The target is a type II toxin-antitoxin system RelE/ParE family toxin from Pseudomonadota.

Target sequence: MAKKRTFKTKTFNKWMRKVGLQDQELLFAVAEIEAGLVDADLGGNVFKKRIALSGMGKRSGVRTLLAGKISKKWFFLFGFAKNEKDNISDDELVHLQGAAGRLLHLTDKDIEEAILAGELKELINNVK

Starting binder: DLAYYVFLLLIPGGAKKFYEEIKDVSKDIADEAYEYFENSDADQSEMRKYLKKVLKELKKKEKQ

The predicted pose of the binder on its target:
Amino acid sequence: MAKKRTFKTKTFNKWMRKVGLQDQELLFAVAEIEAGLVDADLGGNVFKKRIALSGMGKRSGVRTLLAGKISKKWFFLFGFAKNEKDNISDDELVHLQGAAGRLLHLTDKDIEEAILAGELKELINNVK
Amino acid sequence: DLAYYVFLLLIPGGAKKFYEEIKDVSKDIADEAYEYFENSDADQSEMRKYLKKVLKELKKKEKQ
Repeated sequence: MAKKRTFKTKTFNKWMRKVGLQDQELLFAVAEIEAGLVDADLGGNVFKKRIALSGMGKRSGVRTLLAGKISKKWFFLFGFAKNEKDNISDDELVHLQGAAGRLLHLTDKDIEEAILAGELKELINNVK
Repeated sequence: DLAYYVFLLLIPGGAKKFYEEIKDVSKDIADEAYEYFENSDADQSEMRKYLKKVLKELKKKEKQ
């Protein structure tokens, strides 16, 4: 009935390509979080998930993703490598939660308009 | 607040909202920033650096 929909912001997409992250890895991260394998529930419907990139050393291959979820919609909005940032501060978290809240209140029409404008991209991959 | 604006600009419509919040301080800065955020190919780091510069200039305008 209701299908899971996964989105990324334009700026997240640019960062992920820079660091070598692929859409499939985002979809696996969502599946893991839904299975309870989350690194942190940060509150305000924001989840933290660390992933290791293929073919890299442990420290240099870890990326931290911050995603918002409500109902069946997931939004990837911010990410960082360990060498860029150690963690998100409490002050940053408040503002991240605010931004996530705004994304999570978008109607389906708002989302369609954002995709047409190039501000969001939907991840479409048939993962069983 | 730099963090507030960084995260505001990540979401759809964020550049327009930033424009609306700063245009009364300086329309010239607001126009330039809006064009940057709408047309730029900047990543998170480049955007943050530009935003720091914009906020510094706005602060100068408010003190005059």

Nothing here is measured in a lab: every structure and every outcome is a computer prediction.

The binder's Phe7 rests against the target's Phe78, Glu92, His95 and Leu96, its Lys17 lies by the target's Arg102, and its Asp41 forms a salt bridge with the target's Lys14. Could Phe7Val, Lys17Ser and Asp41Met strengthen binding?

Prediction: No, binding likely drops sharply. The model finds no reliable placement for the binder. Valine may be too small to replace the ring, though the three swaps can't be judged separately.

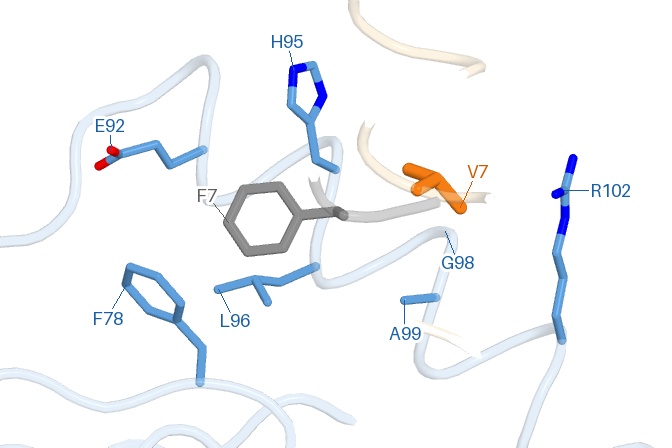
Phe7Val near the target's Phe78, His95 and Leu96, with the old side chain gray, the new one orange and target residues blue. The close-ups each come from a single predicted structure, whose polar contacts are dashed; some don't hold up in repeat predictions, and the text doesn't count them.

What's the verdict on Phe7Tyr with Asp43Gly? The first alters that same ring, and the second removes a side chain that touches the target's Lys14 and pairs with its Lys18.

Prediction: Unfavourable, with weaker binding. The complex is too uncertain to read, but the lost charge pair and a floppier loop are plausible costs.

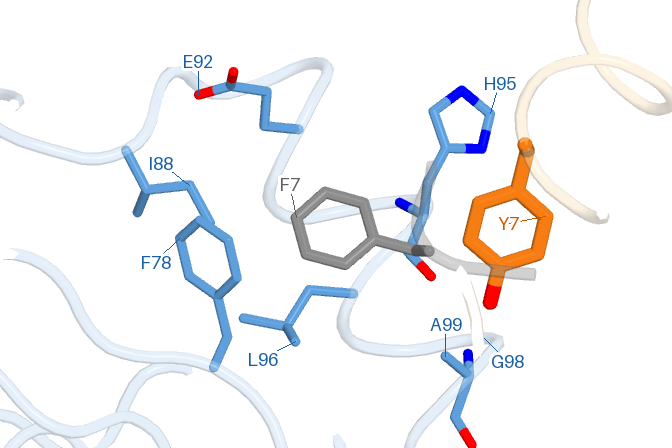
Phe7Tyr, overlaid on the earlier pose, near the target's Phe78, Glu92 and Leu96.

The binder's Tyr4 leans on the target's His95, and its Ile11 on the target's Ala99, Arg102 and Leu103. Claim: a design with Tyr4Trp, Phe7Leu and Ile11Glu binds about as well as the running best. True or false?

Prediction: False; it binds far worse. No trustworthy arrangement emerges. Glutamate could pair with Arg102, but pressing a charge against Ala99 and Leu103 is probably expensive.

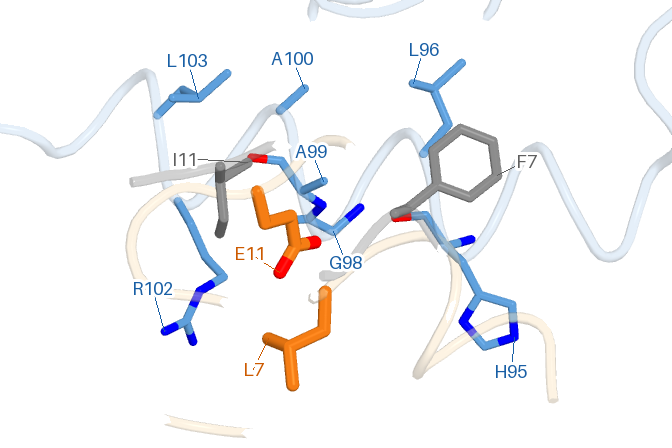
Phe7Leu and Ile11Glu, overlaid on the earlier pose, near the target's Leu96, Ala99 and Leu103.

Could Pro12Lys, Gly13Lys, Glu38Ser and Asp43Trp boost affinity? Pro12 nestles among the target's Leu103, Ala114, Glu119 and Leu120, and Gly13 makes a backbone hydrogen bond to Glu119. The binder's Glu38 sits near that same acid, while Asp43 holds the target's Lys18.

Prediction: No, binding likely falls steeply. The binder's position becomes uncertain. Proline and glycine favour particular backbone shapes, so replacing both may distort their loop.

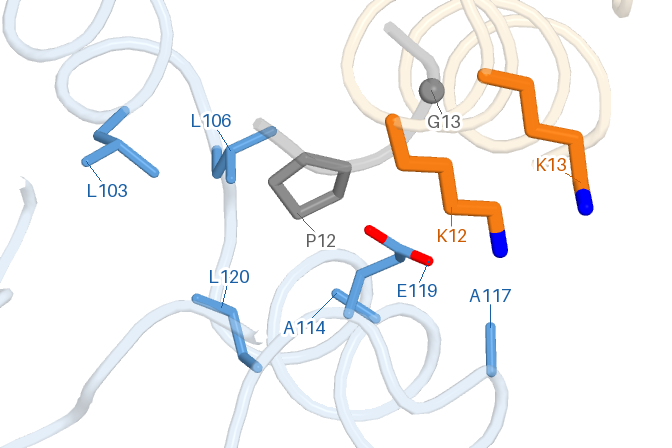
Pro12Lys and Gly13Lys near the target's Leu103, Glu119 and Leu120.

What's the verdict on Phe7Leu, Leu10Lys, Glu38Val and Ala42Met? Alongside Phe7, Leu10 touches the target's Thr11 and Phe78. Glu38 faces the target's Glu119, and Ala42 grazes its Lys14.

Prediction: Very unfavourable, with much weaker binding. The model cannot dock this design convincingly. Shrinking one of Phe78's hydrophobic partners and charging another may be responsible.

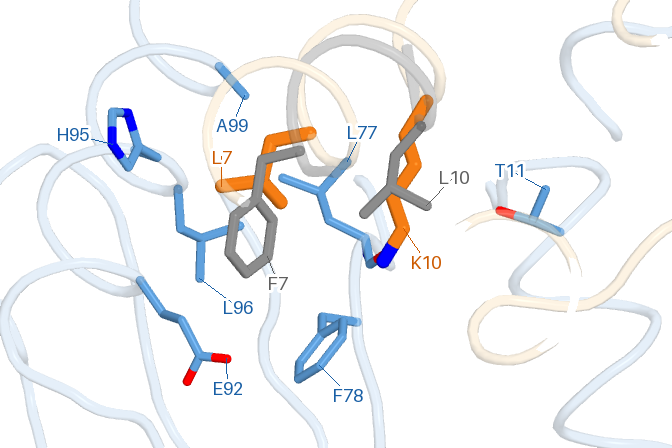
Phe7Leu and Leu10Lys near the target's Thr11, Phe78 and Leu96.

Lys17Gln removes a positive charge beside the target's Arg102, and Asp43Pro removes the partner of the target's Lys18. Claim: this design and the running best bind about equally. True or false?

Prediction: False; the design binds worse. With no dependable structure, one guess is that losing the salt bridge outweighs any relief from repulsion.

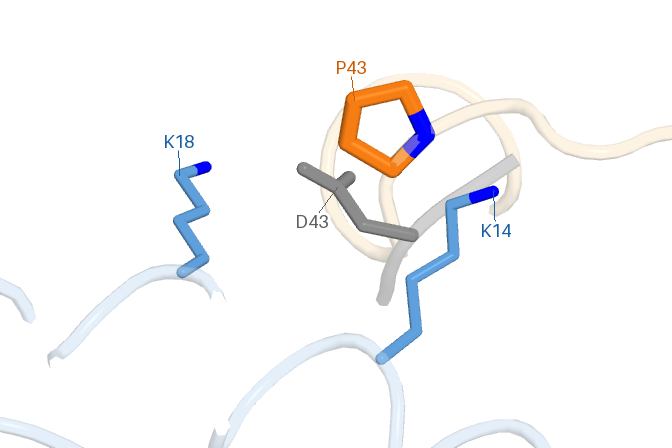
Asp43Pro, overlaid on the earlier pose, near the target's Lys14 and Lys18.

Could Asp1Gln, Glu38Leu and Asp41Asn tighten binding? Asp1 has no lasting target contact, Glu38 is near the target's Glu119, and Asp41 holds the target's Lys14 by a salt bridge and a backbone hydrogen bond.

Prediction: No, binding likely stays level, and the starting binder remains the running best. Leu38 just brushes the target's Lys10, and Asn41 its Lys14. Losing a repulsion and an attraction together may cancel out.

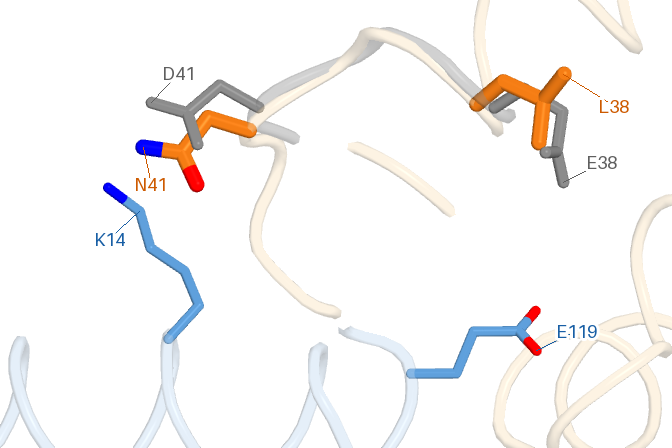
Asp41Asn and Glu38Leu near the target's Lys14 and Glu119.

What's the verdict on Ala3Asn with Val6Phe? In the binder's first helix, Ala3 only skims the target's Asp91, Glu92 and His95, and Val6 makes no consistent contact.

Prediction: Favourable. Binding improves, and this becomes the running best. Asn3 hydrogen bonds to Asp91 and lies against Glu92 and His95, while Phe6 reaches the target's Phe78. The binder's Arg48 also gains a salt bridge to Glu92. The longer side chains seem to fill unused space with matching chemistry, amide by acid and ring by ring.

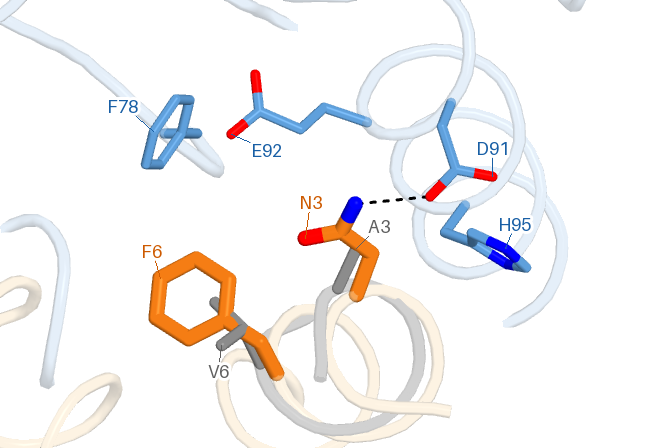
Ala3Asn and Val6Phe near the target's Phe78, Asp91, Glu92 and His95.

Glu38 still faces the target's Glu119, Asn39 has no regular partner, and Ser40 makes a backbone hydrogen bond to the target's Lys14. Claim: adding Glu38Lys, Asn39Tyr and Ser40Gly leaves binding about the same. True or false?

Prediction: False; the design binds better, and all three swaps are kept. Lys38 forms a salt bridge with Glu119 and a backbone hydrogen bond to the target's Lys10, which Tyr39 and Gly40 lightly touch. The binder's Asp41 regains its hold on Lys14, though Pro12 and Asp43 lose some packing. Turning repulsion into attraction is a likely contributor.

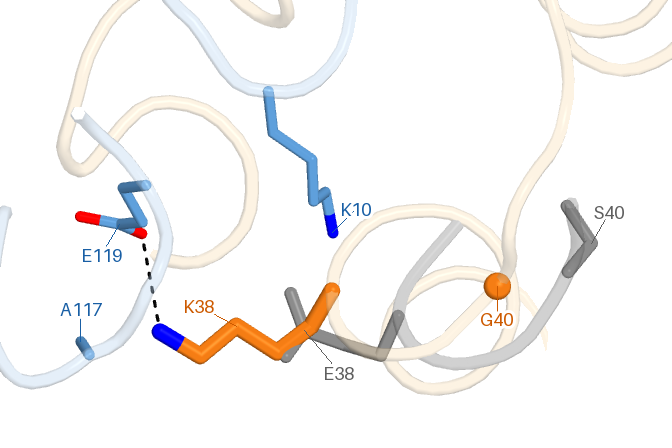
Glu38Lys and Ser40Gly near the target's Lys10 and Glu119.

Could Asp41Leu and Asp43Pro raise affinity? These loop aspartates pair with the target's Lys14 and Lys18, respectively.

Prediction: No, binding likely weakens greatly. Both residues still touch Lys14, Leu41 only faintly, but both salt bridges vanish. So does the hydrogen bond from the binder's Gln44 to the backbone of the target's Gly79. Giving up one acid was tolerated earlier; losing both may leave this basic patch without enough partners.

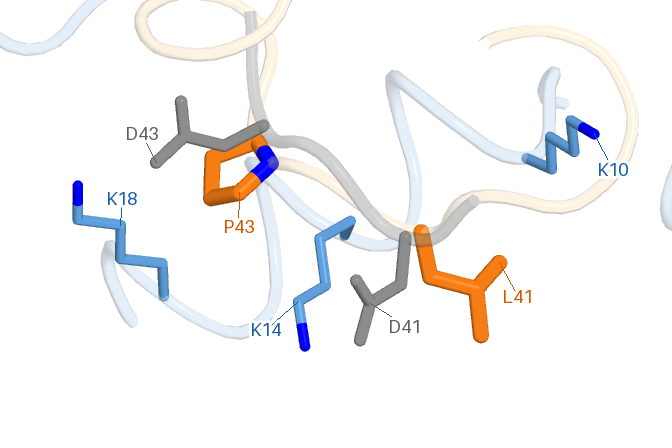
Asp41Leu and Asp43Pro near the target's Lys10, Lys14 and Lys18.

What's the verdict on Leu10Arg with Gln44Phe? Leu10 contacts the target's Thr11 and Phe78, while Gln44 lies against its Trp15 and Phe78 and bonds to Gly79.

Prediction: Unfavourable, with weaker binding. Arg10 takes over Gln44's contacts, and Phe44 settles by the target's Lys14 and Trp15. The binder shifts, and its Asn3 lets go of the target's Asp91 and His95. The new contacts apparently don't repay that disruption.

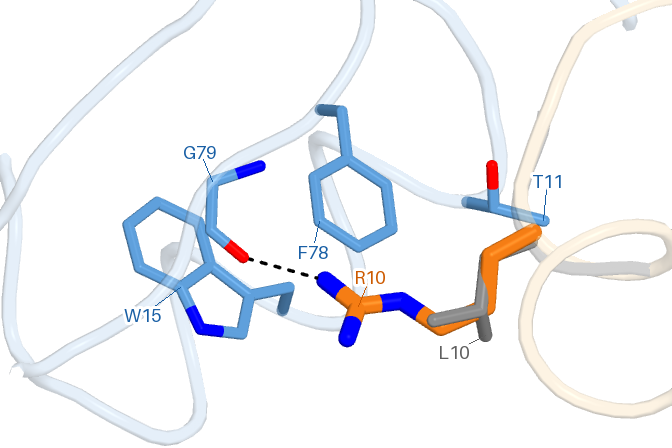
Leu10Arg, with the old binder overlaid on the new pose, near the target's Thr11, Trp15, Phe78 and Gly79.

Asn3 and Tyr4 both touch the target's His95, and they hydrogen bond to its Asp91 and Arg102, respectively. Claim: Asn3Tyr with Tyr4Leu binds about as well as the running best. True or false?

Prediction: False; it binds far worse. Tyr3 still meets His95, but Leu4 hardly reaches the target and both hydrogen bonds disappear. The binder's Phe7 also leaves the target's Phe78, suggesting that the helix sits less snugly.

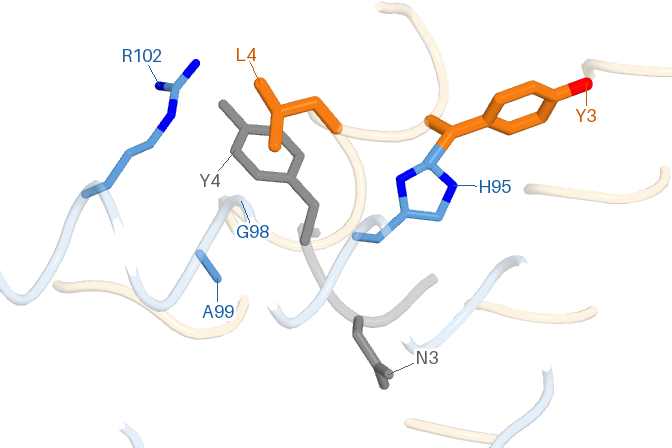
Asn3Tyr and Tyr4Leu, with the old binder overlaid on the new pose, near the target's His95 and Arg102.

Could Lys17Ile, Met47Val and Lys63Asn improve binding? Lys17 is near the target's Arg102, Met47 rests on its Thr11, and Lys63 has no stable contact.

Prediction: No, binding likely holds steady, and the swaps are not kept. Ile17 and Val47 retain only glancing contacts, while the binder's Pro12 regains the target's Glu119. These positions appear tolerant.

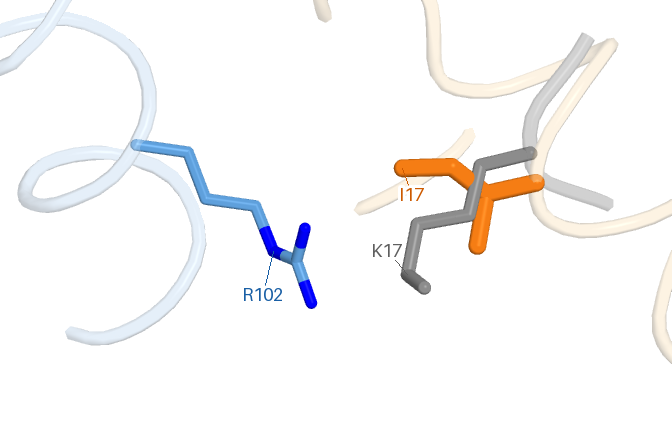
Lys17Ile beside the target's Arg102.

What's the verdict on Phe6Val, Phe7Tyr and Leu8Met? Both phenylalanines contact the target's Phe78, and Leu8 leans on its Arg102.

Prediction: Unfavourable; binding weakens. Tyr7 keeps the old ring's contacts and adds a hydrogen bond to the target's Glu92. Met8 makes a backbone hydrogen bond to Arg102 as the binder's Tyr4 loses its own bond there. Val6 falls short of the target, so the missing ring is a reasonable suspect.

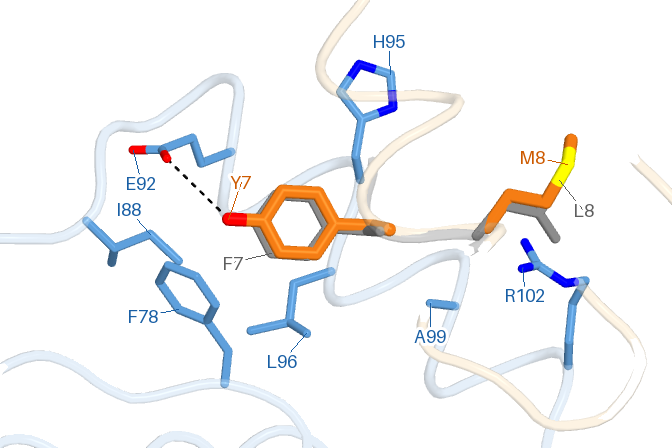
Phe7Tyr and Leu8Met near the target's Phe78, Glu92 and Arg102.

Phe7 occupies its site by the target's Phe78 and Leu96, and Ile11 touches the target's Leu77, Ala99, Arg102 and Leu103. Claim: Phe7Ile with Ile11Phe leaves binding about equal. True or false?

Prediction: False; the design binds far worse. The model offers no credible complex. The binder's composition is unchanged, so shape probably matters here as well as hydrophobicity.

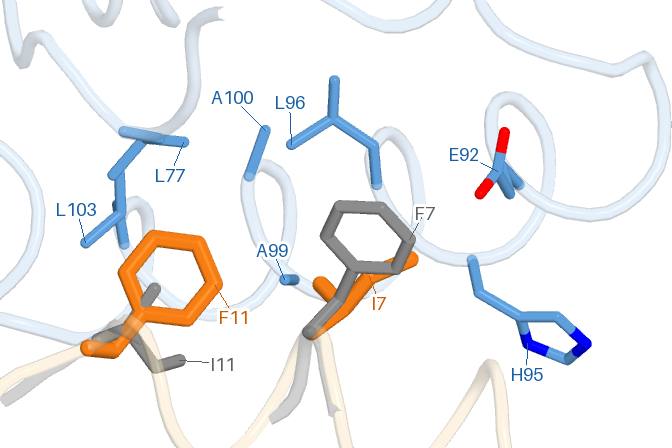
Phe7Ile and Ile11Phe, overlaid on the earlier pose, near the target's Leu77, Leu96 and Leu103.

Could Asp1Gln, Glu21Gln, Met47Val and Tyr50Lys boost affinity? Only Met47 regularly touches the target, at Thr11.

Prediction: Yes, binding likely improves, making this the running best. Val47 barely reaches Thr11, and the other three stay clear. The binder's Pro12 recovers the target's Leu103 and Glu119, and its Asp43 meets the target's Trp15, while its Asp41 loses a backbone hydrogen bond. The swapped residues' own contacts don't explain the gain.

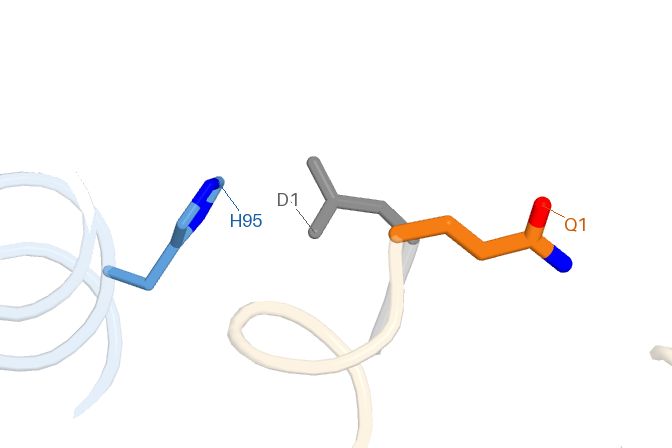
Asp1Gln, shown with the target's His95.

What's the verdict on Asn3Leu, Lys38Arg and Ala42Asp? Asn3 bonds to the target's Asp91, Lys38 to its Lys10 and Glu119, and Ala42 brushes its Thr11 and Lys14.

Prediction: Very unfavourable, with much weaker binding. Leu3 ends up at the target's distant Glu113, Arg38 and Asp42 find no steady partners, and the binder's Tyr4 and Pro12 lose contacts. Leucine cannot make asparagine's side-chain hydrogen bond, which may help unseat the binder.

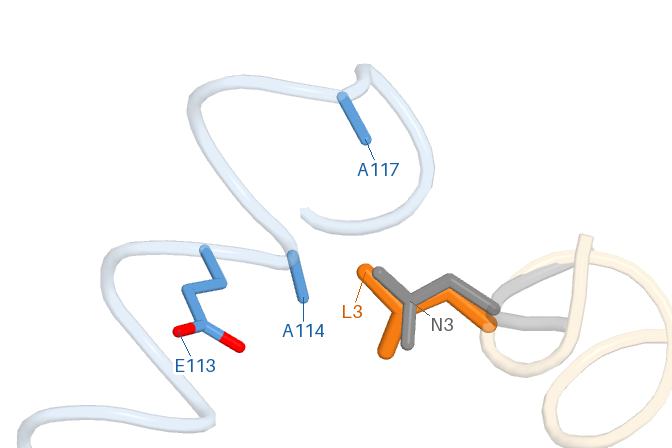
Asn3Leu, with the old binder overlaid on the new pose, near the target's Glu113 and Ala114.

Gln44 touches the target's Trp15, Phe78 and Gly79, and Arg48 pairs with its Glu92. Claim: Gln44His with Arg48Gln binds about as well as the running best. True or false?

Prediction: False; it binds far worse. The binding arrangement is unresolved. Glutamine cannot form the salt bridge, and histidine may miss the bond to Gly79's backbone.

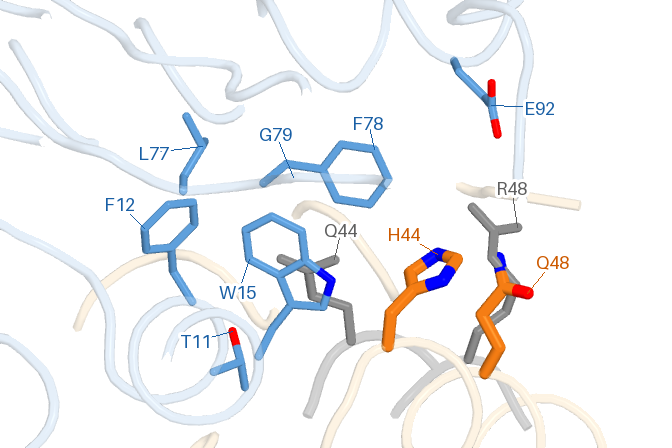
Gln44His and Arg48Gln, overlaid on the earlier pose, near the target's Trp15, Gly79 and Glu92.

The best design overall carries Asp1Gln, Ala3Asn, Val6Phe, Glu21Gln, Glu38Lys, Asn39Tyr, Ser40Gly, Met47Val and Tyr50Lys. It is predicted to bind far better than the starting binder, with a confidently modelled interface.

Final binder: QLNYYFFLLLIPGGAKKFYEQIKDVSKDIADEAYEYFKYGDADQSEVRKKLKKVLKELKKKEKQ

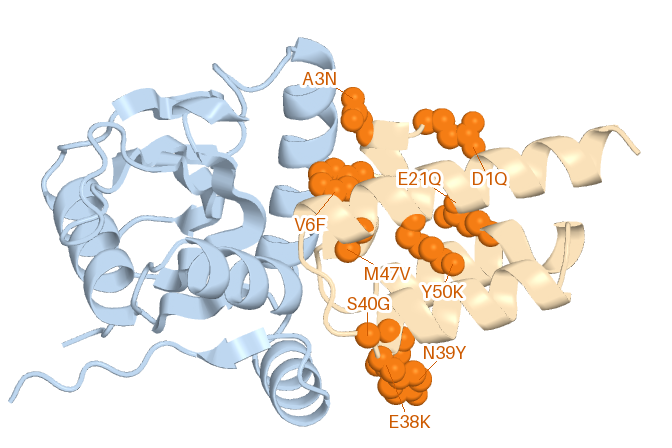
The final complex, with the target pale blue, the binder pale orange and side chains that differ from the start as orange spheres.

Since swaps always come in groups, the lessons for single positions are inferences. The predictions favour a closely fitted hydrophobic centre: binder Phe6 and Phe7 against the target's Phe78, Leu10 by its Thr11, and Ile11 and Pro12 against its Leu103. Around that centre they favour matched polar partners: binder Asn3 for the target's Asp91, Lys38 for Glu119, Arg48 for Glu92, Gln44 for the Gly79 backbone, and aspartates at 41 and 43 for Lys14 and Lys18.

They argue against shrinking or exchanging the central side chains, adding charge at binder positions 10 to 13, replacing Asn3 with a bulky hydrophobic residue, or stripping both acids from the loop that faces the target's lysines.